# A minibinder against Ignisphaera ribonuclease P protein component 4

A tryptophan stands out among the many arginines and lysines at this site on ribonuclease P protein component 4 from Ignisphaera, the target of a 93-residue minibinder.

Target sequence: MRRRVERLLRDIALQRIDILYGLGVEAVRRGDYALAKRYGELIRRIAMKARVRIPKGIKRWICKNCNVIMVPGINVRIRTRREGKTLRIVTRCLVCGWIHRYEFIRGGSDGI

Starting binder: NNYGMDVETATDVDLMDAINIILDGMVKAHKEEEEDHDEVLVFEITVDGGILVEDENGNEVLFNWYELLDYFTADGEFDFMAFLKEARRRLRQ

Backbone model:
Amino acid sequence: MRRRVERLLRDIALQRIDILYGLGVEAVRRGDYALAKRYGELIRRIAMKARVRIPKGIKRWICKNCNVIMVPGINVRIRTRREGKTLRIVTRCLVCGWIHRYEFIRGGSDGI
Amino acid sequence: NNYGMDVETATDVDLMDAINIILDGMVKAHKEEEEDHDEVLVFEITVDGGILVEDENGNEVLFNWYELLDYFTADGEFDFMAFLKEARRRLRQ
Repeated sequence: MRRRVERLLRDIALQRIDILYGLGVEAVRRGDYALAKRYGELIRRIAMKARVRIPKGIKRWICKNCNVIMVPGINVRIRTRREGKTLRIVTRCLVCGWIHRYEFIRGGSDGI
Repeated sequence: NNYGMDVETATDVDLMDAINIILDGMVKAHKEEEEDHDEVLVFEITVDGGILVEDENGNEVLFNWYELLDYFTADGEFDFMAFLKEARRRLRQ
């Protein structure tokens, strides 16, 4: 009985996260970055309270520093650099200036 | 998979999902590649959903969104190695 209720609450939280993500993207399109930050913050709070992981494809677009929803072509710049064993993905939040760096090194376990 | 859909009618979320797939494809191909290349390539996602490719000599090629659609597979993945092969070919012209 408790396991069914916990699963239902997690499913509801994931549905709310999807809805808020879409609303955050729309807020960015309108230039309302204060609202987009509130949606990013709320997504993190819902995930924490329900003990769910934010889906990777959504989490990538929430700035770790200011919580704004980031939309490519509007408020985030994405560059990747490929050199030898290293793939580096750099995203820059254009709202707060924070730079997110992810490196993937072949033959290295620490690049994750 | 709606990646045959007109860019003008795609939702912003659909385009962001496509970019997620492209980035995941880059990572997957990089992890599976066995050879180290001396070349340096930079890929920038453009405001229109395309990719600008730049080599270390400053040569640039632009793939618009419609061209990128050719590299999305039926399984919903991005064939980065096929894309990269064509990008290298264009950069040498």

That tryptophan, W61, lies against the binder's first helix. The binder's first strand pairs with target I78, T80 and R82, and the loop between helix and strand reaches target G84, K85 and R106. All structures and binding changes here are computed, not measured. Each trial modifies the reference, meaning the best design so far.

## Trial 1: H30→F

When introduced into this binder, H30→F has no appreciable effect on predicted binding. Late in the first helix, histidine hydrogen-bonds to target R106 and the backbone of K85, L87 and F104. Phenylalanine gives up those side-chain bonds but nestles among the same residues, suggesting that a ring filling the space is enough. H30 stays.

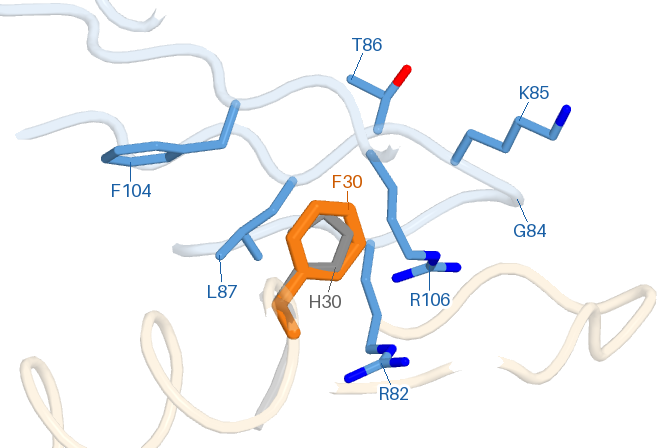
H30→F, with the old side chain gray, the new one orange and target residues, including L87, F104 and R106, blue. These views use one predicted model apiece and draw its polar contacts as dashes; a bond that most other predictions lack is treated as absent in the text.

## Trial 2: D36→W

Under D36→W, predicted affinity goes down. This loop position still rests on target G84 and K85 but loses its salt bridge to R106, while binder H30 and H37 lose hydrogen bonds to the target. The bulky indole may unsettle the loop, and the mutation is dropped.

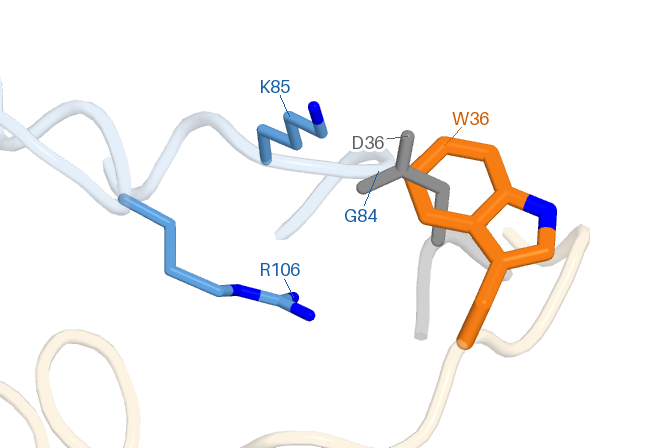
D36→W beside target G84, K85 and R106.

## Trial 3: E39→D and V42→I

Set against the reference, the variant with E39→D and V42→I is indistinguishable in modelled binding. Binder loop residue 39 only grazes the target with either acid. On the strand, isoleucine loosens valine's contact with target R81, while binder H37 gains contacts with target R82 and E83. Neither mutation is kept.

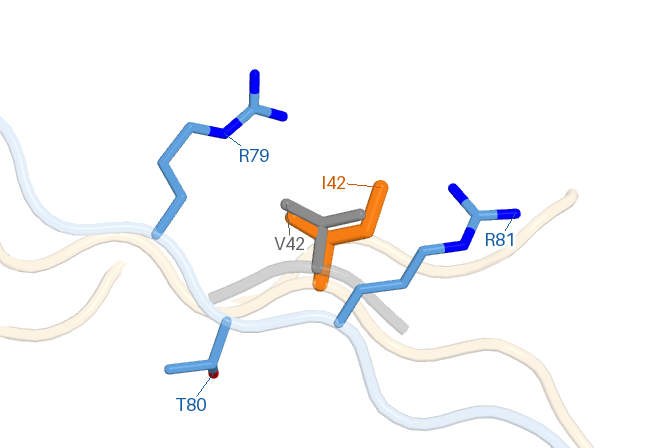
V42→I beside target R79, T80 and R81.

## Trial 4: D36→A

In the modelled complex, D36→A is an affinity-neutral change. Like tryptophan, alanine stays against target G84 and K85 and forfeits the salt bridge to R106. The bridge therefore seems dispensable, which points to size as tryptophan's problem. The reference is unchanged.

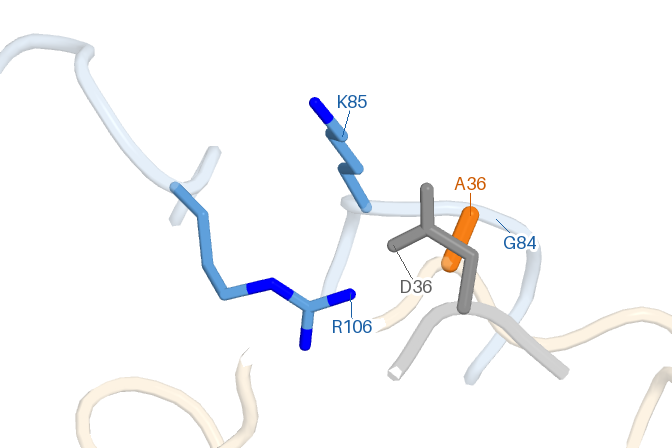
D36→A beside target G84, K85 and R106.

## Trial 5: D24→H

Carrying D24→H, the binder is predicted to bind far more weakly than the reference. From the first helix, aspartate forms salt bridges with target K56 and R60; histidine finds no lasting partner, and binder L23 also comes off target R60. A largely uncharged ring probably suits this basic patch poorly. D24 stays.

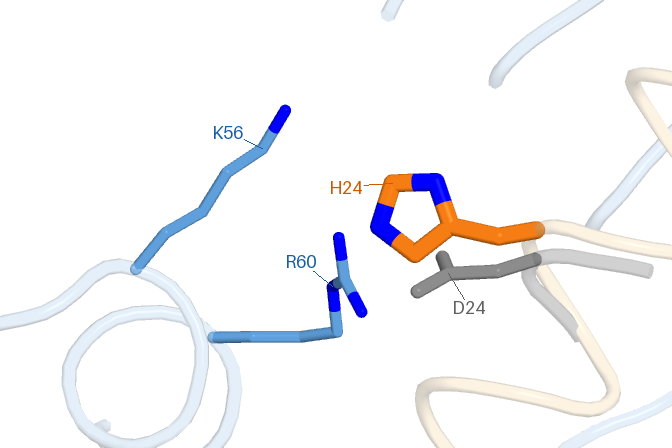
D24→H with target K56 and R60.

## Trial 6: E33→M and L41→Y

With E33→M and L41→Y evaluated together, the predicted effect on binding is strongly unfavorable. In the loop, methionine touches target R82 but cannot replace glutamate's salt bridges to R82 and R106. On the strand, tyrosine loses leucine's backbone hydrogen bond with target R82. Either loss could be responsible, and both mutations are discarded.

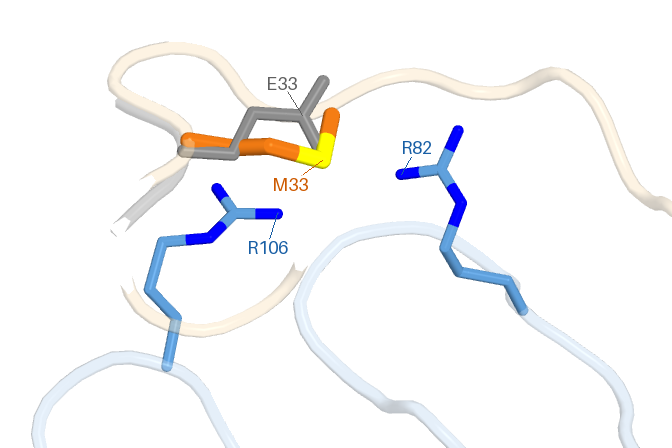
E33→M with target R82 and R106.

## Trial 7: V42→I

Introduced alone, V42→I leaves predicted binding essentially unchanged. This time isoleucine lies against target R81 as valine does, consistent with both being branched side chains that suit a strand. Binder E44 loses its salt bridge to target R79 at no evident cost. V42 remains.

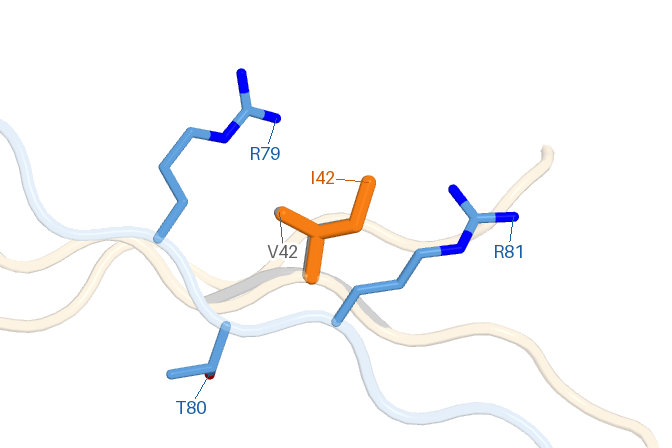
V42→I alongside target R79, T80 and R81.

## Trial 8: L15→K and E39→D

Under L15→K and E39→D, computed affinity goes up, and this variant becomes the reference. Direct contacts do not explain why: binder position 15, in the first helix, has no persistent target contact before or after, and position 39 remains peripheral.

Elsewhere, binder K31 meets target F104, binder E34 makes a backbone hydrogen bond to target R106, and binder D36 forms a salt bridge with target K85, although other contacts lapse. Trials 3 and 7 hint that E39→D does little, but L15→K is not tested alone, so the credit belongs to the pair.

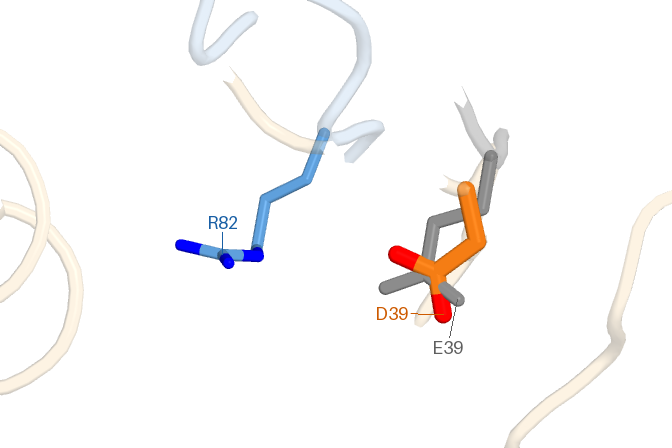
E39→D near target R82.

## Trial 9: K31→R

Compared with the new reference, K31→R is indistinguishable in predicted binding. Near the end of the first helix, lysine leans on target F104, whereas arginine keeps the charge but only brushes F104 and R106. That packing appears to matter little. K31 stays.

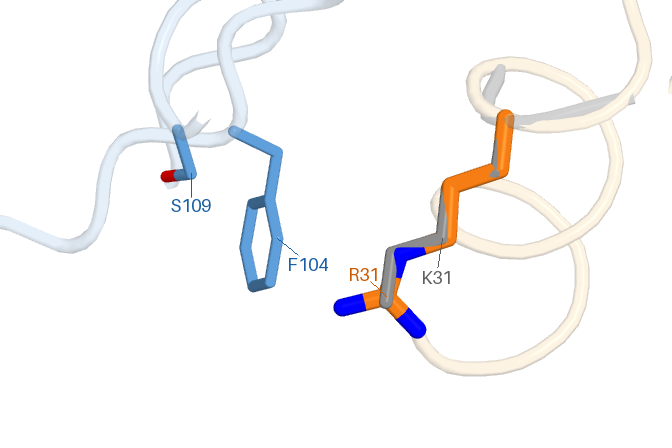
K31→R with target F104 and S109.

## Trial 10: E34→H

For the complex, E34→H is computed to be affinity-neutral. The binder loop loses a backbone hydrogen bond to target R106, and histidine makes no stable contact in its place, so that bond seems to contribute little. The mutation is not adopted.

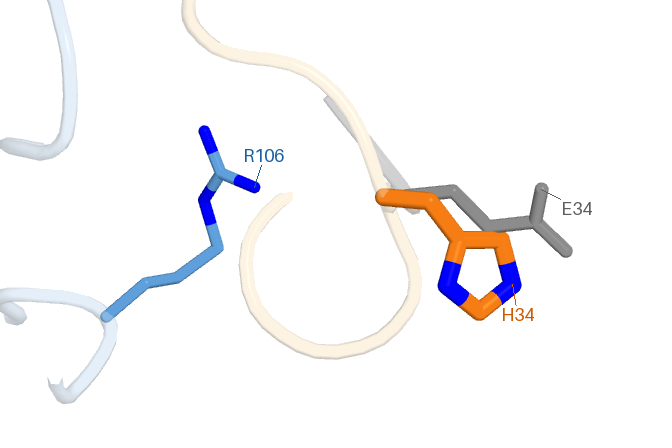
E34→H near target R106.

## Trial 11: V42→Y and L84→E

With V42→Y and L84→E, the binder forms a weaker predicted interaction than the reference. Tyrosine keeps the strand's packing against target R79 and R81 and adds a hydrogen bond to R81. Glutamate, in the third helix, turns a glancing contact with target R82 into a salt bridge. However, binder L23, K31 and E34 lose contacts with target I78, F104 and R106, respectively. Those losses may outweigh the local gains, though neither mutation can be singled out. Both are dropped.

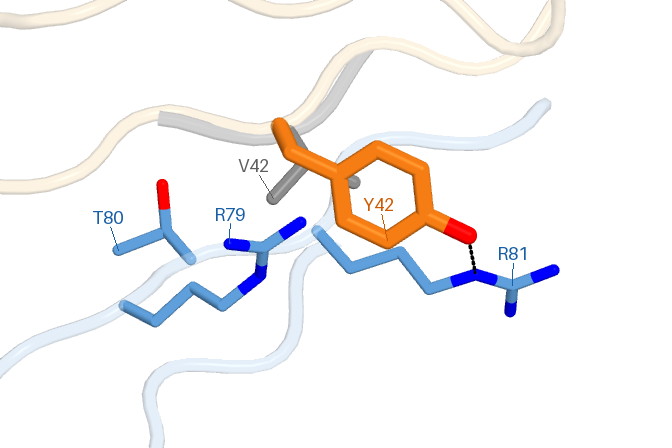
V42→Y beside target R79, T80 and R81.

## Trial 12: I45→L

When introduced into the reference, I45→L improves predicted binding and is carried forward. Leucine preserves the strand's backbone hydrogen bond with target I78 but loses isoleucine's packing against it. Nearby, binder E44, T46 and V47 gain contacts with target R79, G73 and V71, respectively. Moving the side chain's branch point outward may let the strand's end and the following loop settle more comfortably.

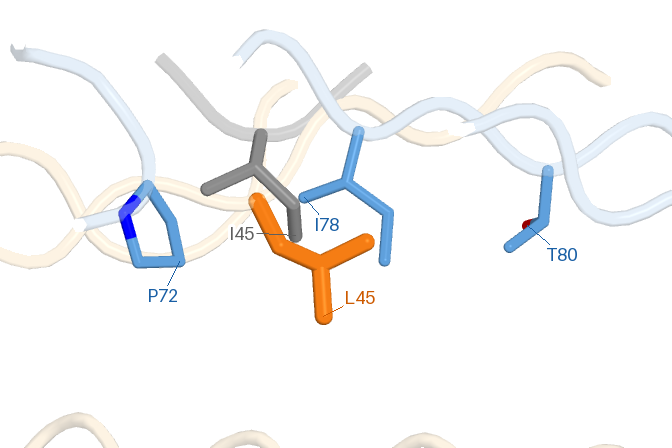
I45→L with target P72, I78 and T80.

## Trial 13: M16→L and D24→Q

Under M16→L and D24→Q, both in the first helix, predicted affinity holds steady. Leucine retains methionine's contacts with target V25, W61 and P72 but not Y21 or V71. Glutamine loses the salt bridges to target K56 and R60. The contacts do not explain this tolerance: leucine may compensate, or a flexible amide may fit where histidine's ring does not. Lost charge alone may therefore not account for trial 5. Neither mutation is kept.

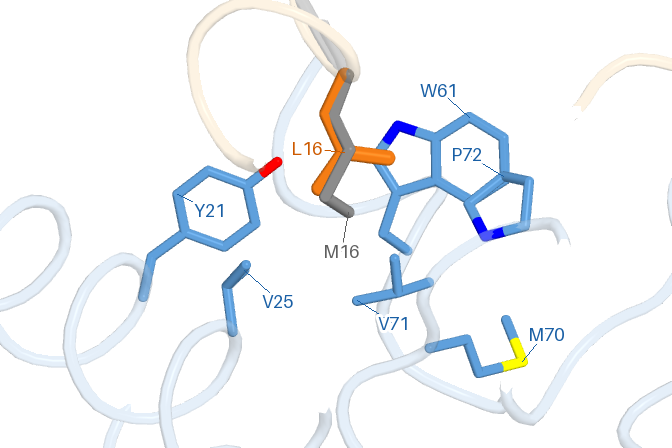
M16→L among target Y21, V25, W61, V71 and P72.

## Trial 14: E34→D

Set against the reference, E34→D shows about the same modelled binding. In this reference the loop glutamate only skims target R106, and the shorter aspartate does likewise with the same charge. E34 stays.

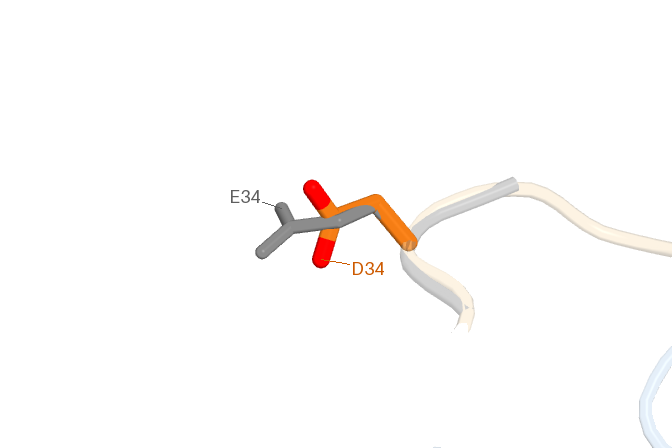
E34→D, with no target residue close enough to be drawn.

## Trial 15: E44→W and D48→Q

In the predicted complex, E44→W with D48→Q is affinity-neutral. On the strand, tryptophan surrenders salt bridges to target R77 and R79 but still lies against R79. In the following loop, glutamine trades a salt bridge to target R29 for packing and a hydrogen bond at the backbone of G73. Gains and losses may cancel, and the reference stands.

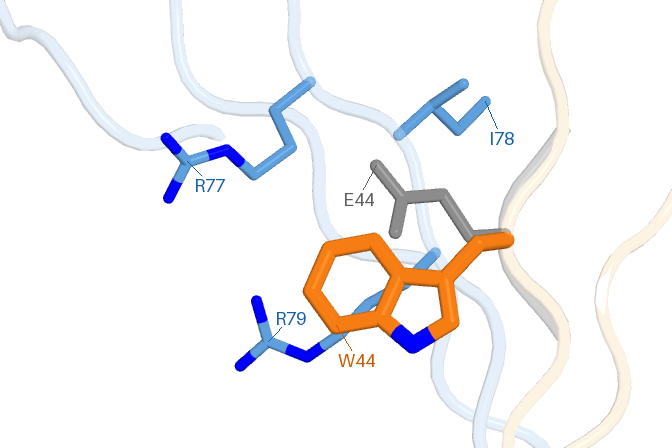
E44→W beside target R77, I78 and R79.

## Trial 16: D24→W

Carrying D24→W, the binder has a weaker computed interaction than the reference. Tryptophan loses the salt bridges to target K56 and R60 without establishing contacts of its own. A helical turn away, binder N20 gains packing but loses hydrogen bonds to target G57 and W61. As with histidine, a ring here seems to remove charge pairing and disturb its neighbors too. D24 is retained.

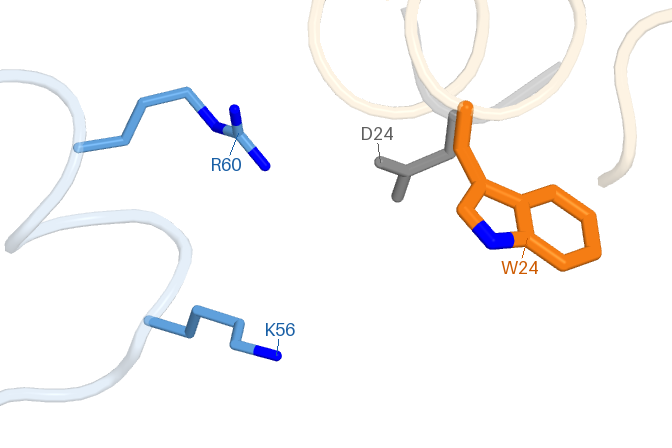
D24→W with target K56 and R60.

## Trial 17: T46→G

T46→G is evaluated for its effect on binding, and the prediction is neutral. Removing this loop side chain leaves only a faint contact with target G73, while binder V47 picks up target I74. The threonine appears dispensable, but glycine offers no advantage and is not kept.

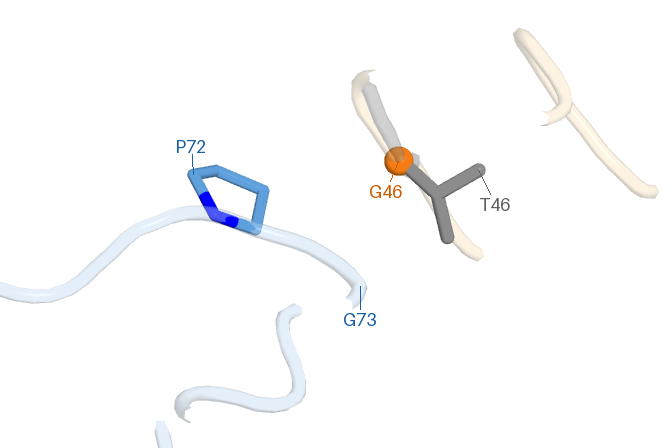
T46→G near target P72 and G73.

## The design with L15→K, E39→D and I45→L

The best design is the one from trial 12, whose predicted binding is far better than that of the starting binder.

Final binder: NNYGMDVETATDVDKMDAINIILDGMVKAHKEEEEDHDDVLVFELTVDGGILVEDENGNEVLFNWYELLDYFTADGEFDFMAFLKEARRRLRQ

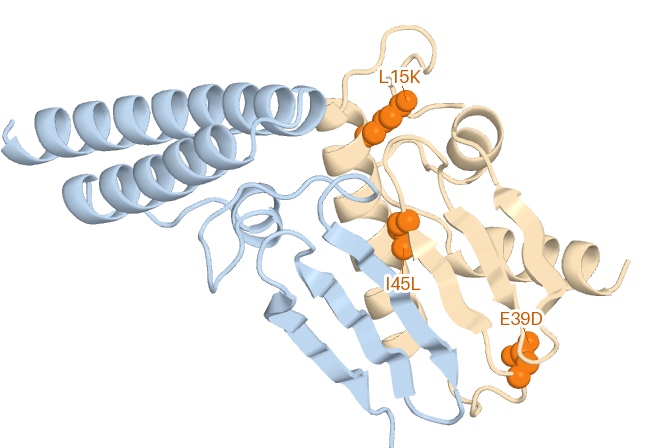
The final complex, with the target pale blue, the binder pale orange and the side chains from L15→K, E39→D and I45→L as orange spheres.

## What this target wants from a binder

The predictions favor a helix that lays hydrophobic V13, M16, I19 and L23 across the target patch around Y21, V25, W61 and P72, with binder N20 supplying hydrogen bonds. Aspartate suits binder position 24, opposite target K56 and R60, although glutamine is tolerated alongside M16→L. Position 30 accepts either histidine or phenylalanine.

They also favor backbone pairing from binder positions 41, 43 and 45 to target R82, T80 and I78, with leucine preferred over isoleucine at 45. Binder K15 and D39 are favored together despite having little direct contact.

In the binder, the predictions argue against rings at 24, tryptophan at 36, and the pairs E33→M with L41→Y and V42→Y with L84→E. Acidic side chains complement this basic target, but some salt bridges can go without penalty, and adding one guarantees no gain. Judge a mutation by what happens to the surrounding interface as well as by its own contacts.